The target was the ribonuclease VapC from Actinomycetes, or possibly one domain of it, and the binder was a nanobody of 113 residues. The site was a mostly helical surface with an adjoining loop, where charged side chains surrounded a hydrophobic and aromatic patch. All structures and binding effects described here were computed, and none came from experiment.

Target sequence: MTYLLDTNVLSETRKRNADPGVREWMSGTPLTAVHLSALTIGEVGRGITKVRTRGDGRQADVFAEWLDNVVETYADRIAPVTVDVARAWADQDLATRGSAVDQLIAATAKVHGWTVITRNTKDFEHTGVAVINPFTG

Starting nanobody: DVQLVESGGGLVQPGGSLRLSCAASESIFRMFVMAWYRQGPGEQRELVAVISSRGYTLYADSVKGRFTISRDNAKNMVYLLMSNLRPEDTAVYYCNRWFPGPWGQGTQVTVSS

Predicted starting complex, target first:
Amino acid sequence: MTYLLDTNVLSETRKRNADPGVREWMSGTPLTAVHLSALTIGEVGRGITKVRTRGDGRQADVFAEWLDNVVETYADRIAPVTVDVARAWADQDLATRGSAVDQLIAATAKVHGWTVITRNTKDFEHTGVAVINPFTG
Amino acid sequence: DVQLVESGGGLVQPGGSLRLSCAASESIFRMFVMAWYRQGPGEQRELVAVISSRGYTLYADSVKGRFTISRDNAKNMVYLLMSNLRPEDTAVYYCNRWFPGPWGQGTQVTVSS
Repeated sequence: MTYLLDTNVLSETRKRNADPGVREWMSGTPLTAVHLSALTIGEVGRGITKVRTRGDGRQADVFAEWLDNVVETYADRIAPVTVDVARAWADQDLATRGSAVDQLIAATAKVHGWTVITRNTKDFEHTGVAVINPFTG
Repeated sequence: DVQLVESGGGLVQPGGSLRLSCAASESIFRMFVMAWYRQGPGEQRELVAVISSRGYTLYADSVKGRFTISRDNAKNMVYLLMSNLRPEDTAVYYCNRWFPGPWGQGTQVTVSS
């Protein structure tokens, strides 16, 4: 099976006391089966910008280096937002909840036939994509 | 062959000190943010300290002011100097990159109670 992580799952892997379910799922899943969206890289990067803007430059530098490590690790498994993804997004049920970024992540998964790994399964209702919530808490 | 080898653990009295060492392969170490984690009895593995490739550090609140992480990029080593140890610091300690790869065997630290 092939998977697409949402931003919350990726960010959980950075936490000091990450959720046990997320840790177990990641350790039990081949890295080659796991993809990220370019939008997730962007969302994490926006969070780092906020840290830097509030004056926490050293912390922002450490997080930026962490993000560089993620990008290097995933390499060709970072999915771009293509025309096909944009068209799939346009075709989504208008009852779909979640942000535009969440909707585009769902569209990415739809185009590729991937399962979305997320805490917020309700945000992916009506998208027609398979969803797994690895969180226990 | 050897990806990560932790060492330097042992039995120590409360208030004591230990210095942990981690030998890492160059492919894991050189450009990565490195970290120490620990797993206490019946507990989940938790992040303790982080050090960037340029030497900037972050610490868990529970160890701030007592533990010091450092690295020697020329030797591909990461260190954790633990001071003023408490019984709650008893754990197996592991090093890894902050986006973890495979784990080593770890090194046991026991603070007598």

Residues were numbered sequentially along each chain, without an antibody numbering scheme. In the starting model, the nanobody's W98 in CDR3 lay against target R14, V62, F63 and W66, and its F99 against target V70, T73 and Y74. CDR1 met the target around N69, CDR2 reached target R58 and E65, and the framework touched target R16 and P20. Each mutant was made from the parent, the best design up to that point, and compared with it. Substitutions always refer to the nanobody.

Mutant 1 combined S52→T, S53→Y and Y56→F in CDR2, and predicted binding was greatly reduced. In the parent, S53 hydrogen-bonded to target E65, S52 grazed target V62 and E65, and Y56 rested on target R58. The mutant could not be placed reliably. A bulky ring at 53 may have crowded the glutamate, though that substitution was not tested alone.

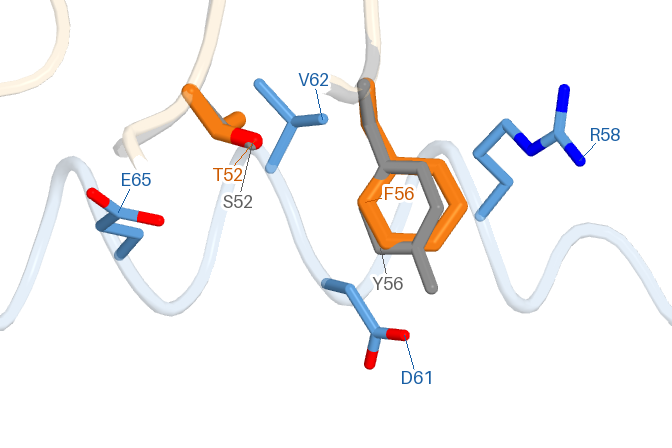
Y56→F and S52→T laid onto the parent's pose near target R58, D61, V62 and E65, with old side chains gray, new ones orange and target residues blue. Only one of the repeated predictions is pictured each time, with dashes for its possible hydrogen bonds; a bond that most other predictions lack is treated as absent in the text.

Mutant 2 carried F32→N, S52→T, S53→K and Y56→N, which reduced predicted binding. It removed the aromatic rings that had covered target N69 and E72 (F32) and target R58 (Y56). Lysine could in principle pair with target E65, but the model settled on no clear arrangement to support that idea.

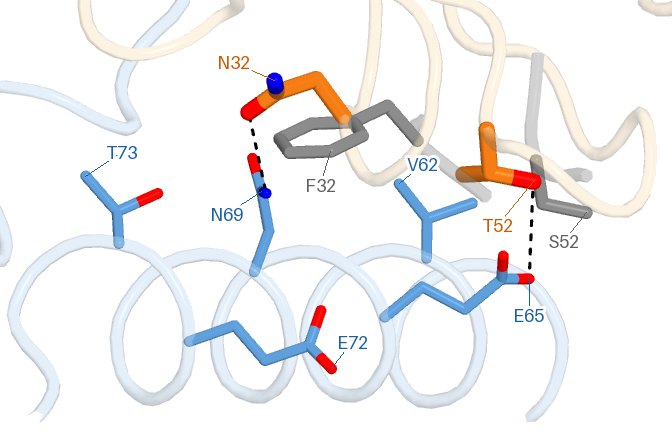
F32→N and S52→T near target V62, E65, N69 and E72.

With T57→Y and W98→Y in mutant 3, predicted binding fell sharply. T57 had made no lasting contact, whereas W98 had covered the hydrophobic patch and donated a hydrogen bond to the backbone of target R14. The new complex was too uncertain to show what either tyrosine did.

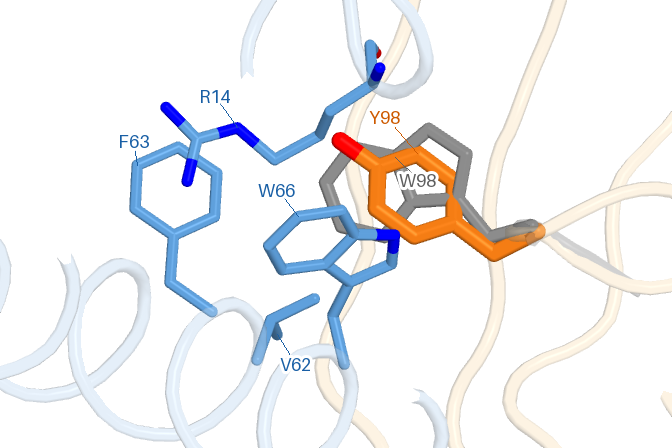
W98→Y laid onto the parent's pose beside target R14, V62, F63 and W66.

Mutant 4 brought together S53→Q, Y56→E and W98→Y, and predicted binding was much reduced. These positions had engaged target E65, R58 and the W66 patch, respectively, and no dependable binding geometry remained. A glutamate at 56 might attract target R58, but it could equally be repelled by nearby target D61.

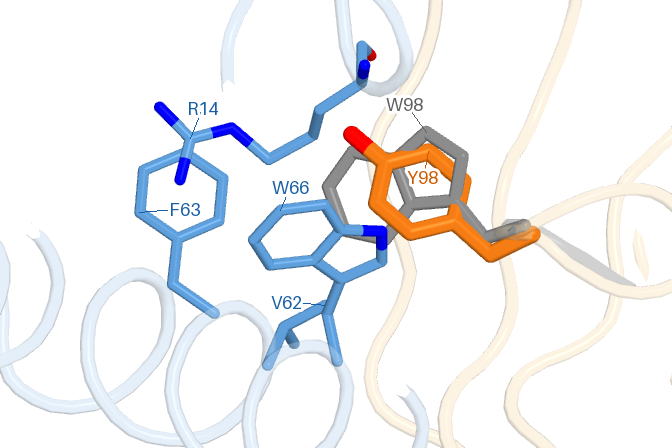
W98→Y overlaid on the parent's pose with target R14, V62, F63 and W66.

M31→N and T57→Y made mutant 5, for which predicted binding improved. M31 had only brushed the target, while N31 hydrogen-bonded through its backbone to target N69. Y57 lightly touched target R58 and V62. Nearby, the nanobody's Y56 gained contact with target D61 and its L58 with target Q59, although its F32 lost target E72 and its Y59 lost a bond to target R16. CDR1 and CDR2 seemed to have settled more favorably along the helix. Both substitutions were carried forward in the new parent.

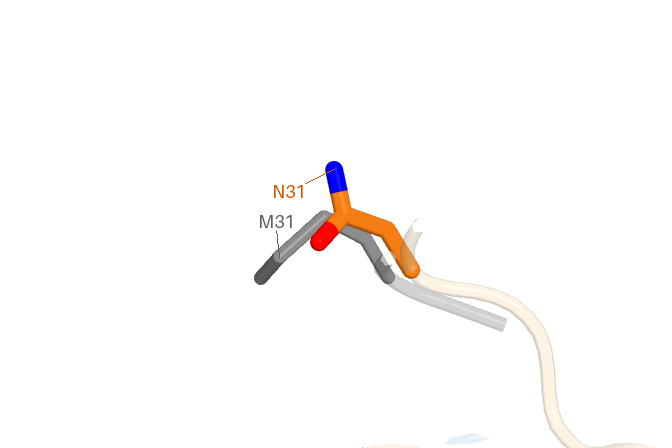
M31→N, with no target residue close enough to be drawn.

For mutant 6, with Y57→F, L58→I, W98→F and F99→N, predicted binding dropped steeply. The parent's L58 had leaned on target Q59 and V62, and its F99 on target T73 and Y74. No trustworthy pose emerged. Phenylalanine at 98 could not donate the bond to the target R14 backbone, and asparagine at 99 offered little nonpolar surface, so either may have contributed.

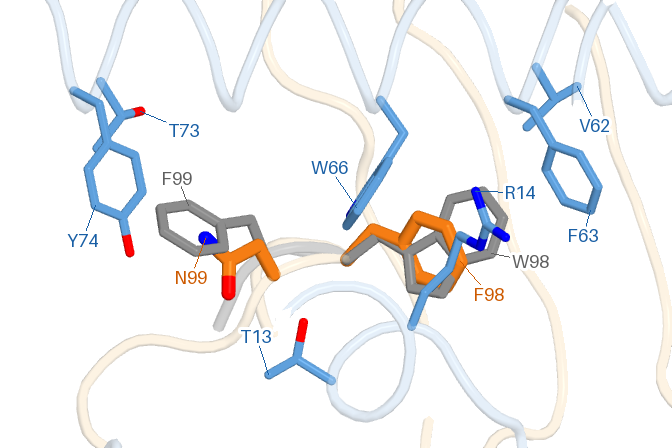
F99→N and W98→F laid onto the parent's pose near target R14, W66, T73 and Y74.

Mutant 7 contained V33→Y, S52→H, W98→F and F99→L, and showed a large reduction in predicted binding. The small V33 had fitted against target E65 and W66, with S52 also beside E65. Rings at both positions may have been too large, and position 98 again lacked a donor, but the model was too unsettled to separate these effects.

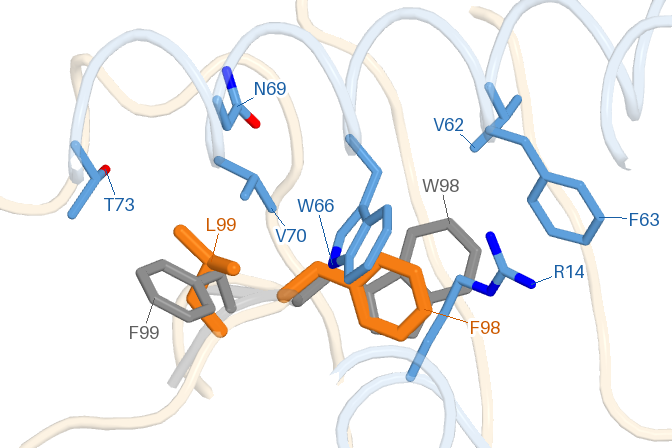
W98→F and F99→L laid onto the parent's pose near target R14, W66, V70 and T73.

Mutant 8 introduced S52→T, W98→Y and G101→Y, and predicted binding was greatly improved. Where serine had only skimmed target E65, T52 hydrogen-bonded to it and pressed against target V62, a good use of threonine's hydroxyl and methyl groups. Y98 gave up target V62 and F63 but kept the bond to the R14 backbone and added one from its own backbone to target W66. Y101 formed a backbone bond to target S27, where glycine had made no stable contact. Near target R23, a hydrogen bond from the nanobody's Y37 replaced one from its R45.

All three substitutions passed into the new parent. T52 and Y98 had each appeared in earlier mutants that fared poorly, so their value probably depended on the residues around them.

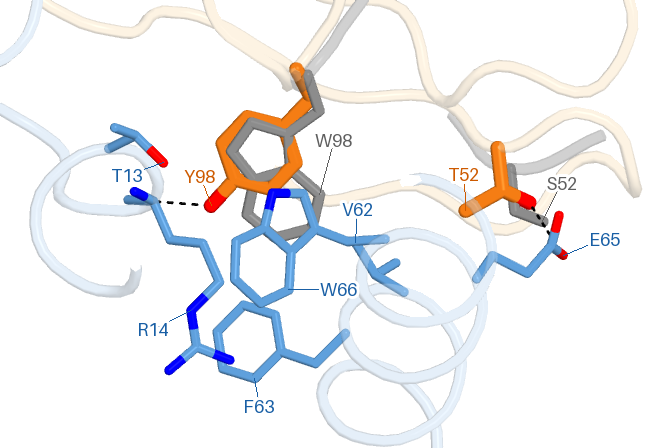
W98→Y and S52→T with target R14, V62, E65 and W66.

F32→H, S53→A, Y59→I and R97→K together improved predicted binding in mutant 9. H32 stayed against target N69. A53 lost the serine's side-chain bond to target E65 but retained the backbone one, suggesting that the hydroxyl was dispensable. Neither I59 nor K97 made steady contact. The nanobody's F99 traded target V70 for M26, and its Y37 lost the bond to target R23. These small shifts did not clearly explain the gain. The mutant became the parent with all four substitutions.

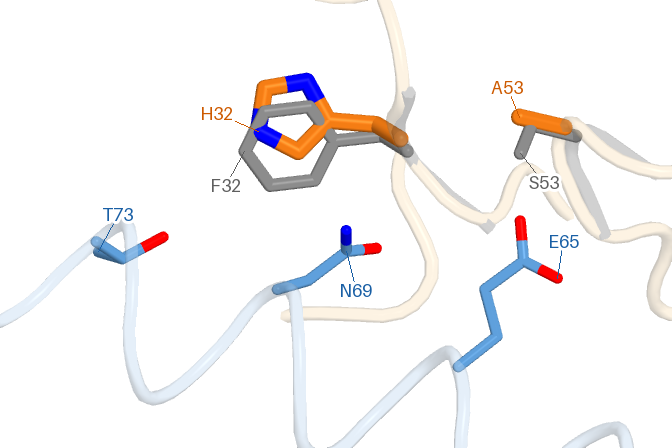
F32→H and S53→A beside target E65, N69 and T73.

In mutant 10, T52→S, Y56→E, Y57→T and Y98→W reduced predicted binding substantially. The parent's Y57 by now lay along target R58 and hydrogen-bonded to it, T52 held target E65, and Y56 sat on target D61. The mutant found no convincing orientation. Placing a glutamate beside that aspartate was one plausible cause.

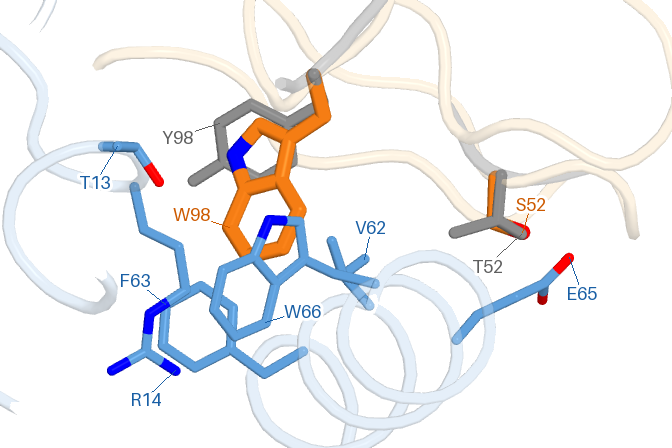
Y98→W and T52→S laid onto the parent's pose near target R14, V62, E65 and W66.

Mutant 11 had Y56→I, Y57→S, I59→Y and Y101→G, and its predicted binding was far lower. I56 touched target R58 and V62 as well as D61, while S57 held target R58 only through a backbone bond. Position 59 remained out of contact, and G101 lost the tyrosine's light touch on target R23 and S27. In the framework, W103 left target R23, R45 bonded to it, and Q44 met target P20. The nanobody may therefore have shifted to a less favorable seat.

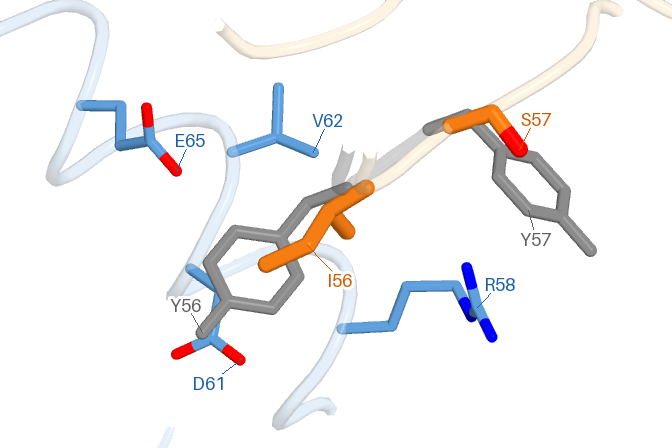
Y56→I and Y57→S with target R58, D61, V62 and E65.

N31→T, Y57→N, Y98→N and F99→I, combined in mutant 12, caused a large fall in predicted binding. The substitutions removed rings that had rested on target R58 (Y57), R14 and W66 (Y98), and M26, T73 and Y74 (F99). Its placement was uncertain, perhaps because the smaller side chains could not fill that much surface.

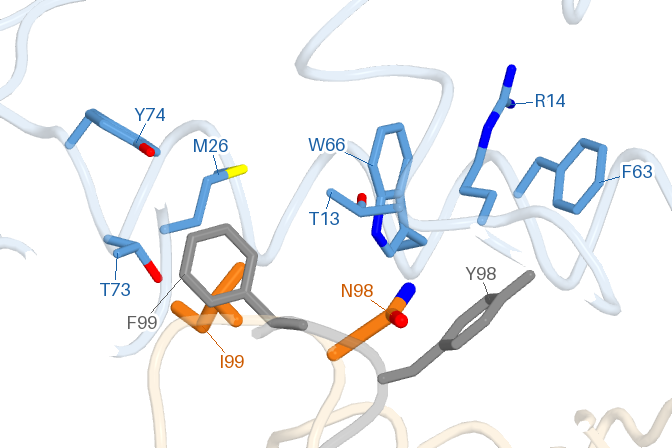
Y98→N and F99→I laid onto the parent's pose near target R14, M26, W66 and Y74.

Mutant 13 paired L58→Y with N96→L, and predicted binding was strongly reduced. The nanobody's L58 had nestled among target R58, Q59 and V62, while its N96 just reached target R23. No reliable complex was obtained. Tyrosine may have overfilled the leucine's niche, though the loss of a polar residue at the base of CDR3 could also have mattered.

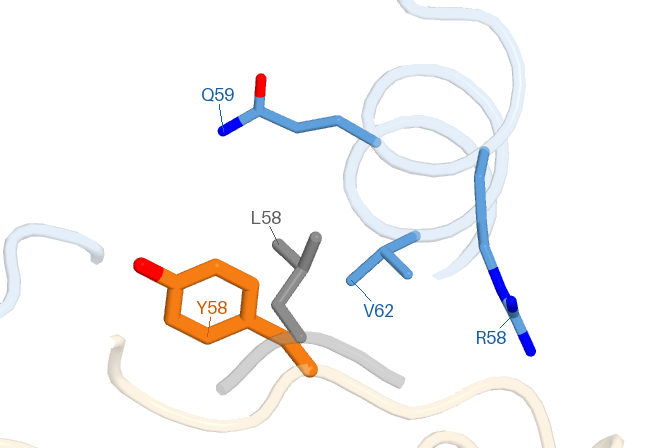
L58→Y beside target R58, Q59 and V62.

With Y56→N, Y98→W and Y101→P, mutant 14 had much reduced predicted binding. N56 exchanged contact with target D61 for a hydrogen bond to target E65. W98 regained target V62 and F63 but lacked the backbone bond to W66, and P101 only grazed target S27. The nanobody's L58 lost target R58, and the framework contacts changed as in mutant 11, including the departure of W103 from target R23. The new contacts apparently did not make up for these losses.

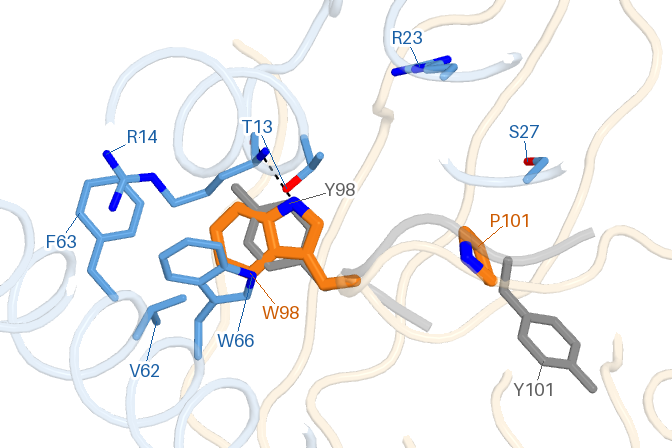
Y98→W and Y101→P with target R14, R23, S27 and W66.

T52→L and F99→T in mutant 15 lowered predicted binding by a wide margin. Leucine could not reproduce the T52 hydrogen bond to target E65, and threonine was probably too short to span target M26, T73 and Y74 as F99 had. With no well-defined pose, the two effects could not be told apart.

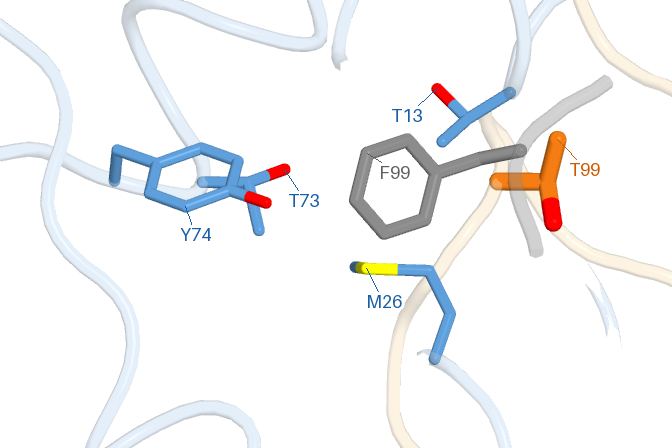
F99→T near target T13, M26, T73 and Y74.

Mutant 16 carried T52→V and P100→F, and predicted binding was greatly reduced. Valine kept threonine's shape without the hydroxyl that bonded to target E65. P100 had tucked against target T13, R23, M26 and S27, where phenylalanine may not have fitted. The model gave no credible placement.

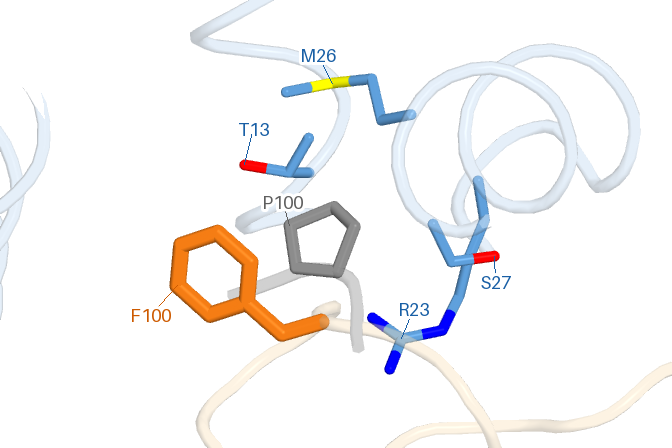
P100→F laid onto the parent's pose among target T13, R23, M26 and S27.

For P100→A and Y101→F in mutant 17, predicted binding declined markedly, and the binding geometry was unresolved. Y101 had touched target R23 and S27 only lightly, so losing proline seemed the likelier cause. Its ring had both filled space against the target and presumably stiffened CDR3.

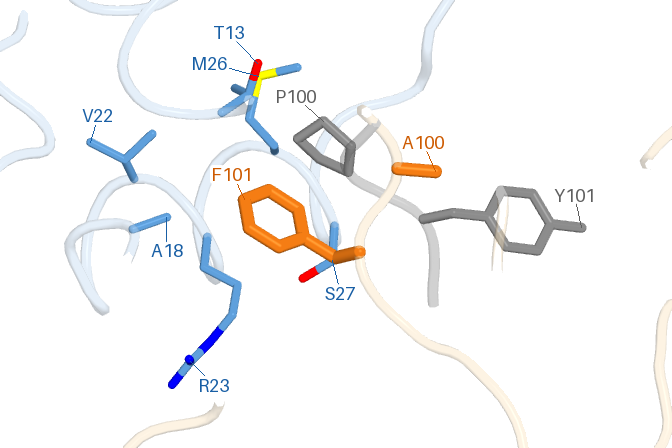
Y101→F and P100→A near target T13, R23, M26 and S27.

Mutant 18 combined Y56→I, Y57→T, Y98→W and Y101→A, leaving predicted binding essentially unchanged. I56 covered target D61 and V62, while T57 lost the hydrogen bond to target R58. W98 kept the bonds to target R14 and W66 and added contact with V62 and F63. A101 touched target R23 and S27 lightly, as tyrosine had. Unlike mutants 11 and 14, this one kept the nanobody's W103 on target R23, suggesting that the overall seating mattered more than any one of these tyrosines. The parent was retained.

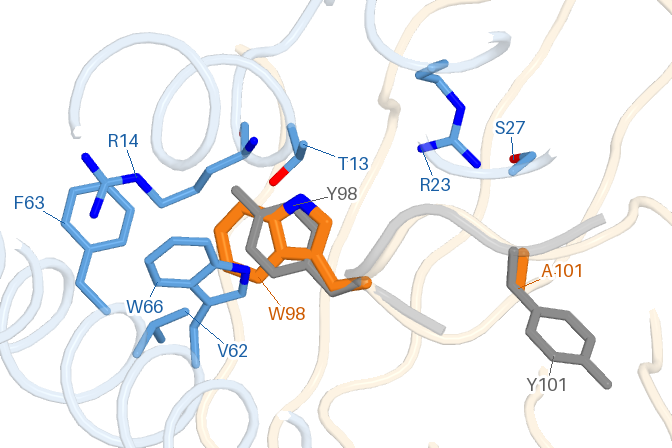
Y98→W and Y101→A with target R14, R23, S27 and W66.

The best design overall was mutant 9, with a confidently modelled interface and predicted binding greatly improved over the start. It carried M31→N, F32→H, S52→T, S53→A, T57→Y, Y59→I, R97→K, W98→Y and G101→Y.

Final nanobody: DVQLVESGGGLVQPGGSLRLSCAASESIFRNHVMAWYRQGPGEQRELVAVITARGYYLIADSVKGRFTISRDNAKNMVYLLMSNLRPEDTAVYYCNKYFPYPWGQGTQVTVSS

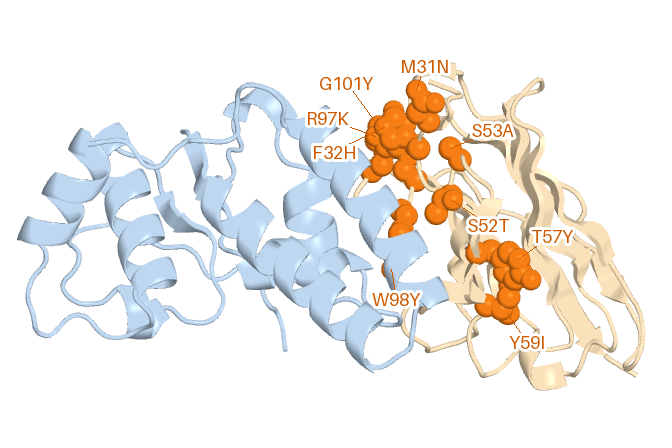
The final complex, with the target pale blue, the nanobody pale orange and side chains that differ from the start as orange spheres.

Because substitutions always came in groups, the preferences at single positions remained inferences. In CDR3, the predictions favored an aromatic hydrogen-bond donor, tyrosine or tryptophan, at 98 against target R14 and W66. They also favored phenylalanine at 99 across target M26, T73 and Y74, and proline at 100 beside target T13, R23, M26 and S27. Along the helix bearing target E65, they favored threonine at nanobody position 52, small residues at 33 and 53, and leucine at 58, with CDR1 backbone bonds to target N69. Nanobody positions 56, 57 and 101 were more flexible, accepting isoleucine, threonine and alanine in one combination. The framework completed the modelled interface, with E46 forming a salt bridge to target R16, L47 lying against the same residue, and W103 resting on target R23.

The predictions weighed against combinations that put bulk at nanobody positions 33, 52, 53 or 58, placed an acid at 56 near target D61, removed the ring or the donor at 98, replaced F99 or P100, or drew W103 away from target R23.